Engineer: The target is Flowering-promoting factor 1-like protein 1, from Mesangiospermae, and the binder is a helical minibinder of 82 residues.

The target sequence, possibly a single domain, is: MSVWVFNSNGVITTQNASKRKALVHLPTGQVVSSYSSLEQILRELGWERYYEGESDLYQFHKHSSIDLISLPRDFSRFSSVYMYDIVIKNPNIFHVRDV

The starting binder is: GDEEIKKLATIVAMSRMLRIAKLMEEAGASKEEIKEAAKTYPKMMKADIKVDIALGKLELLRKEVAKLDVPKVEKAYNELLQ

Where do they meet?

Analyst: The site spans a target helix bearing Val81, Tyr84, Asp85, Ile88 and Lys89, a loop bearing Ile66 and Asp67, and strand residues including Leu68 and Ser70. All structures here are predicted, and every change in binding is a model's assessment of them, with nothing measured. Each variant is compared with the reference, the best design so far.

Engineer: What does binder Met17 to Phe do, in helix 1?

Analyst: By the model, the variant is about as likely to bind as the start. Methionine has no consistent target contact, and the phenyl ring only grazes target Val81, apparently too little to matter. Met17 stays.

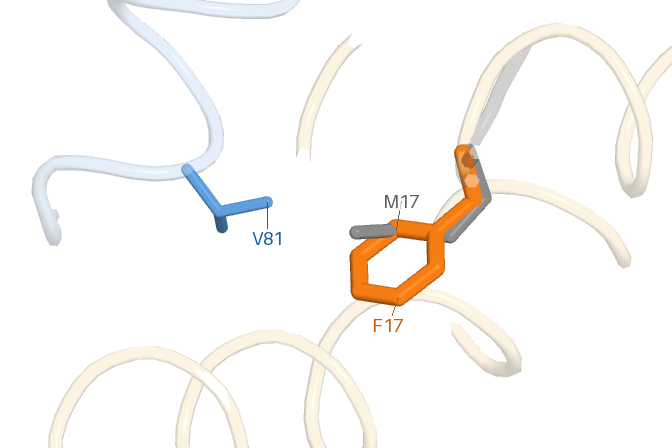
Binder Met17 to Phe near target Val81, with the old side chain gray, the new one orange and the target blue. The close-ups each come from a single predicted structure, whose polar contacts are dashed; a bond that most other predictions lack is treated as absent in the text.

Engineer: And binder Ala37 to Tyr, in helix 2?

Analyst: That variant is less likely to bind, by the model, so Ala37 stays. Both side chains rest against target Val81, and the contacts alone don't explain the loss. A long aromatic side chain may be awkward to fit here.

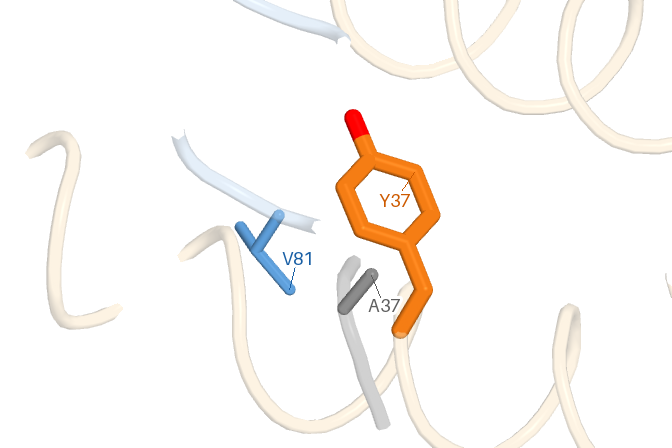
Binder Ala37 to Tyr beside target Val81.

Engineer: What about binder Ile53 to Lys, in the same helix?

Analyst: The modelled chance of binding hardly moves. Neither residue engages the target steadily, so the added charge has no evident partner there. The reference keeps Ile53.

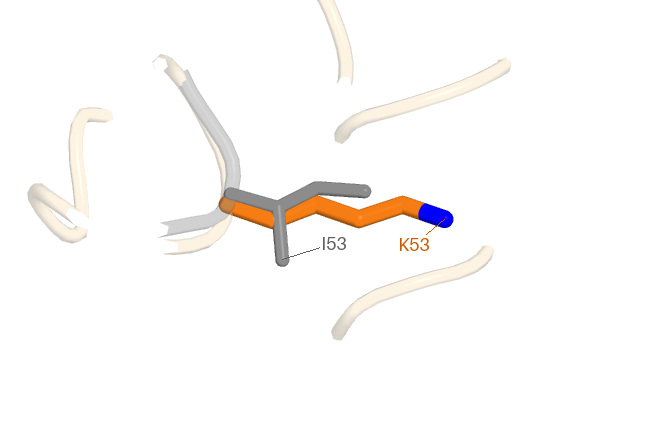
Binder Ile53 to Lys, with no target residue near enough to draw.

Engineer: How does binder Ala37 to Ile fare?

Analyst: The model finds it about equally likely to bind, and it is not kept. Isoleucine meets target Val81 as alanine does. Elsewhere, contacts are traded: binder Tyr41 reaches Val81, for example, while binder Leu23 leaves target Tyr84. Some extra bulk fits, which suggests tyrosine's trouble is its particular size or shape.

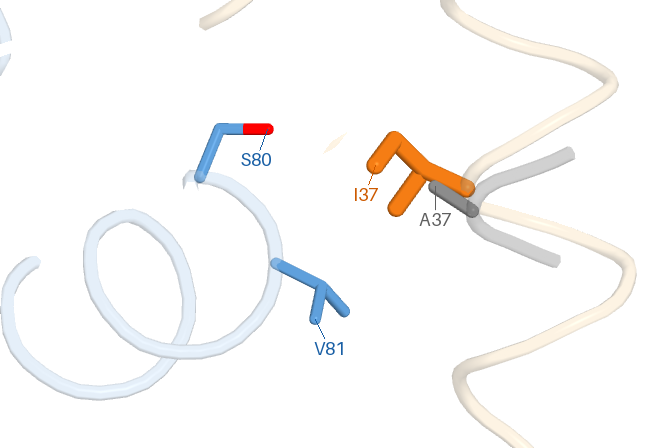
Binder Ala37 to Ile with target Ser80 and Val81.

Engineer: What happens with binder Arg16 to Glu, in helix 1?

Analyst: This variant is more likely to bind, by the model, and becomes the reference. Arginine forms a salt bridge with target Asp67 and a hydrogen bond to the backbone of target Ile66, but sits close to the positive target Lys89. Glutamate gives up both bonds and pairs with Lys89, still touching target Ile88. It comes out ahead despite lying near the target's negative Asp67 and Asp85, so relief of the repulsion with Lys89 is a plausible cause.

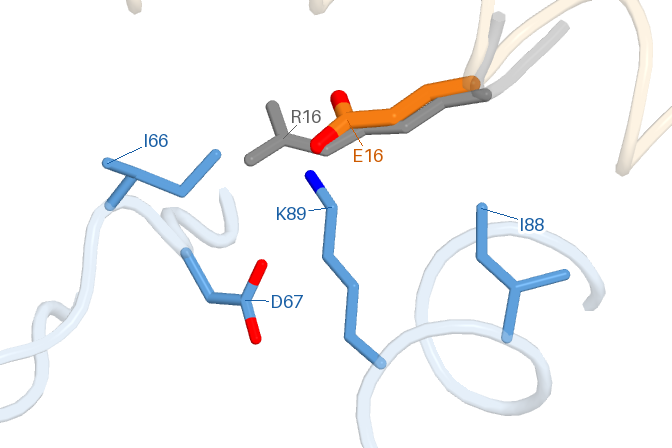
Binder Arg16 to Glu among target Ile66, Asp67, Ile88 and Lys89.

Engineer: And binder Val12 to Ile, a turn along that helix?

Analyst: Binding is predicted to be about as likely as before. Both branched side chains lie against target Ile66. Binder Tyr41 picks up a hydrogen bond to target Asp85, without a net benefit, and Val12 stays.

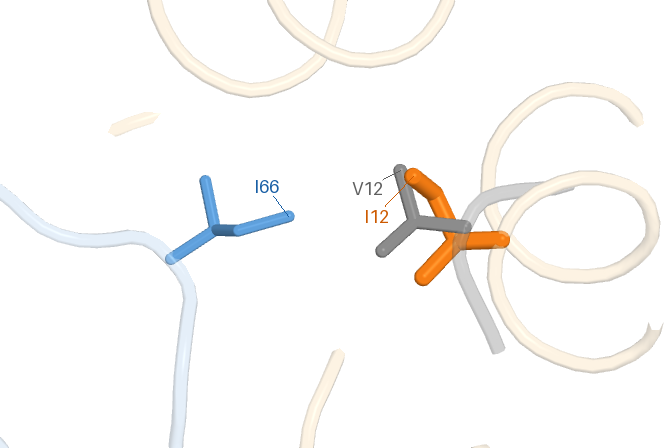
Binder Val12 to Ile beside target Ile66.

Engineer: What does binder Asp52 to Tyr do, in helix 2?

Analyst: The model makes it more likely to bind, so Tyr52 joins Glu16 in the reference. Aspartate only brushes target Ile66 and Leu68, whereas tyrosine nestles against both and hydrogen-bonds to the Ile66 backbone. Binder Tyr41 and Lys57 also gain hydrogen bonds to the target. The new contacts need not be the cause: a carboxylate is costly to shield from water, so simply removing it from this hydrophobic patch may help.

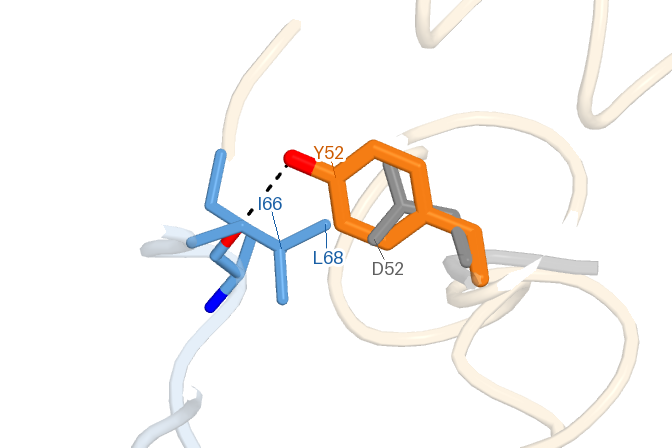
Binder Asp52 to Tyr with target Ile66 and Leu68.

Engineer: How about binder Glu74 to Ile, in helix 4?

Analyst: It leaves the predicted likelihood of binding essentially unchanged. Neither the charged nor the hydrophobic side chain holds a target contact, and Glu74 remains.

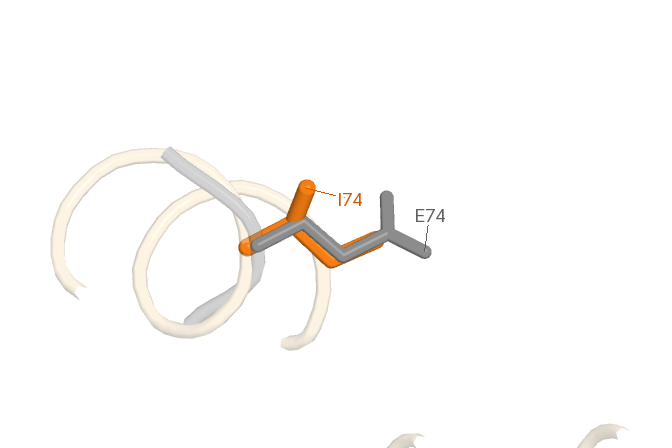
Binder Glu74 to Ile, with no target residue in drawing range.

Engineer: And binder Glu16 to Gln?

Analyst: About as likely to bind, says the model, so Glu16 stays. Glutamine keeps the contact with target Ile88 but loses both the salt bridge to target Lys89 and the repulsion from target Asp67 and Asp85. Those effects may cancel. Since a neutral residue does as well, the earlier gain probably owes more to removing arginine than to making a salt bridge.

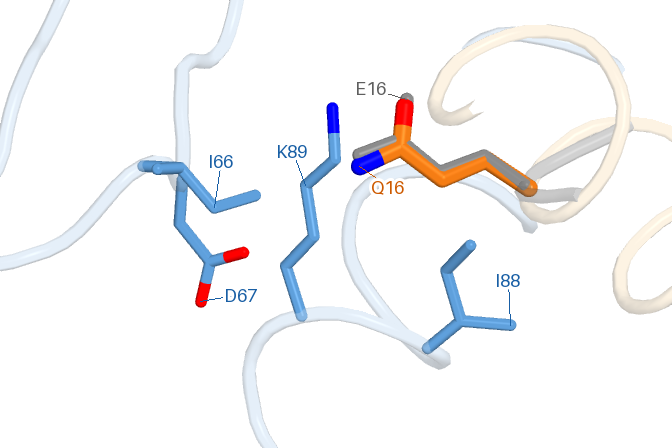
Binder Glu16 to Gln among target Ile66, Asp67, Ile88 and Lys89.

Engineer: What comes of binder Ala47 to Ser, in helix 2?

Analyst: The computed chance of binding is much the same. Alanine skims target Glu54, Leu57 and Gln59, while serine's hydroxyl forms a hydrogen bond with Gln59. That bond may only replace one to water. The substitution is not carried forward.

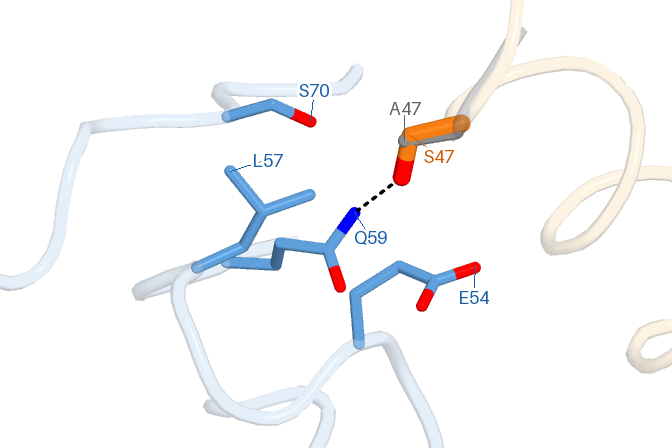
Binder Ala47 to Ser near target Glu54, Leu57, Gln59 and Ser70.

Engineer: And binder Pro42 to Ser, also in helix 2?

Analyst: By the model, this variant is more likely to bind, and it becomes the reference. Neither residue has a lasting target contact, so the effect looks indirect. Neighboring binder Tyr41 now presses against target Asp85 and hydrogen-bonds to target Lys89, while binder Met44 reaches target Ser70. Proline lacks a backbone amide hydrogen and strains helices, so replacing it may let this stretch settle against the target.

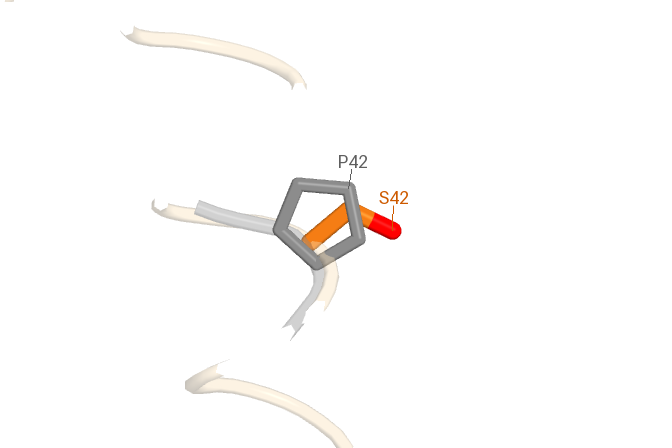
Binder Pro42 to Ser, with no target residue close enough to show.

Engineer: What does binder Leu60 to His do, in helix 3?

Analyst: It is neither clearly more nor less likely to bind in the model. Histidine keeps leucine's contacts with target Ser64 and Ser65 and adds a hydrogen bond to the Ser64 backbone. Meanwhile binder Lys57 loses its bond to the backbone of target Lys62, perhaps offsetting that. Leu60 stays.

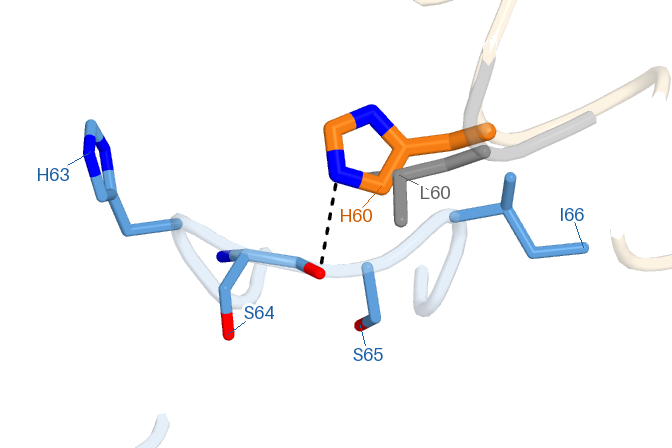
Binder Leu60 to His beside target His63, Ser64, Ser65 and Ile66.

Engineer: And binder Leu60 to Tyr?

Analyst: Predicted binding is again about as likely, and leucine is retained. Tyrosine lies along the same two target serines, so this part of the loop seems to accept quite different side chains.

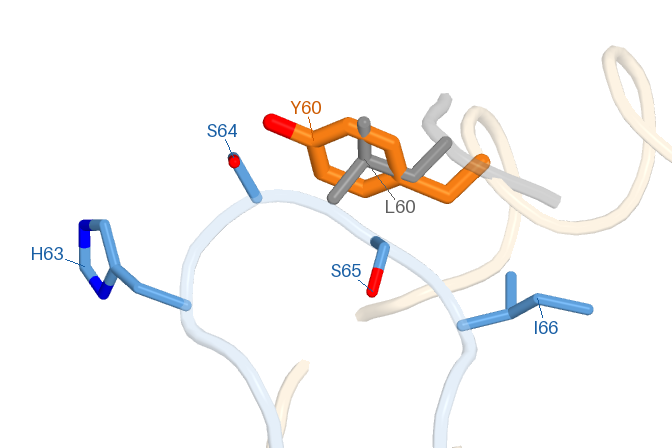
Binder Leu60 to Tyr beside target His63, Ser64, Ser65 and Ile66.

Engineer: How does binder Val12 to Met fare?

Analyst: The model sees no real change in the chance of binding. Methionine is longer and more flexible but meets the same target Ile66. Valine appears sufficient for that hydrophobic contact, and it stays.

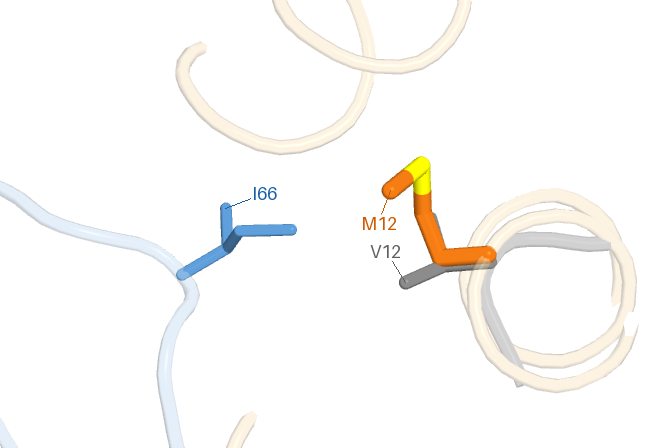
Binder Val12 to Met next to target Ile66.

Engineer: What about binder Leu81 to Gln, in helix 4?

Analyst: This variant and the reference are about equally likely to bind, by the model. The position makes no regular contact with the target in either form, and leucine is kept.

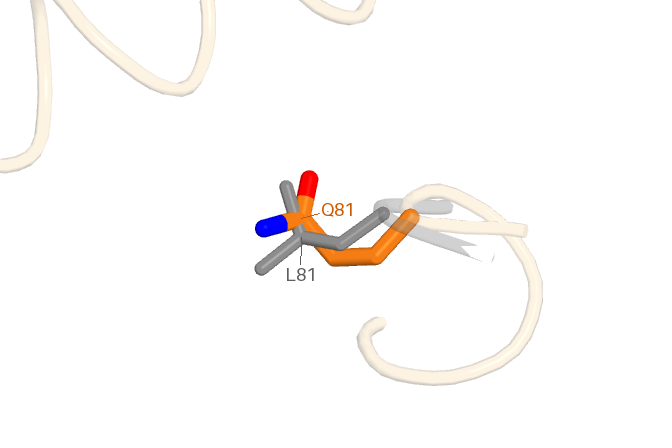
Binder Leu81 to Gln, with no target residue near enough to appear.

Engineer: And binder Tyr52 to Phe?

Analyst: The modelled likelihood of binding holds level. Phenylalanine still covers target Ile66 and Leu68 but has no hydroxyl for the backbone hydrogen bond. That bond looks dispensable, although a new salt bridge between binder Glu33 and target Lys19 could mask its loss. Tyr52 remains.

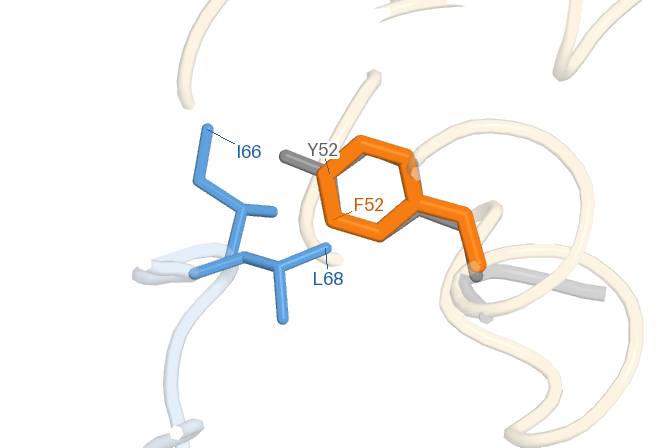
Binder Tyr52 to Phe with target Ile66 and Leu68.

Engineer: What happens with binder Tyr52 to Thr?

Analyst: It too is about as likely to bind, by the model, and the reference stands. Threonine loses the hydrogen bond and the packing, just grazing target Leu68. Binder Val12 also parts from target Ile66, while binder Tyr41 reaches target Val81. The contacts don't readily explain the tie, but it suggests that losing aspartate matters more here than gaining a ring.

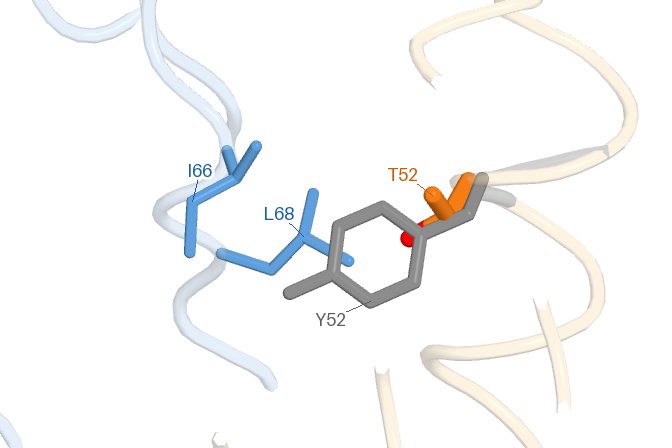
Binder Tyr52 to Thr with target Ile66 and Leu68.

Engineer: Which design is best overall?

Analyst: The one carrying Arg16 to Glu, Asp52 to Tyr and Pro42 to Ser. By the model it is far more likely to bind than the start, and its interface is predicted with confidence.

Its sequence is: GDEEIKKLATIVAMSEMLRIAKLMEEAGASKEEIKEAAKTYSKMMKADIKVYIALGKLELLRKEVAKLDVPKVEKAYNELLQ

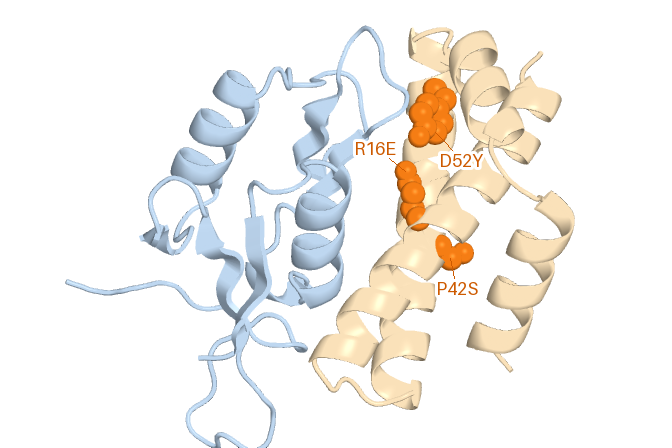
The whole final complex, with the target pale blue, the binder pale orange and the side chains that differ from the start as orange spheres.

Engineer: So what does this target want from a binder?

Analyst: The predictions favor a design that covers two hydrophobic areas. Binder Ile20, Leu23, Met24 and Ala37 lie on the target helix around Val81, Tyr84 and Ile88. Binder Val12, Val51, Tyr52, Leu55 and Leu61 cover target Tyr50, Ile66 and Leu68. Polar links join binder Tyr41 to target Asp85 and Lys89, binder Asp48 to target Ser70, binder Lys50 to target Glu54, and binder Lys57 to the target loop's backbone. Most of these positions are never varied, so their roles are read from the predicted structure alone.

Among the binder positions that are varied, the predictions favor glutamate or glutamine at 16, an uncharged residue at 52, and serine over proline at 42. Position 12 accepts several hydrophobic side chains, 37 takes alanine or isoleucine, and 60 is permissive. They disfavor arginine beside target Lys89, aspartate beside target Ile66 and Leu68, and tyrosine at binder position 37. An extra hydrogen bond alone is no assurance of better predicted binding.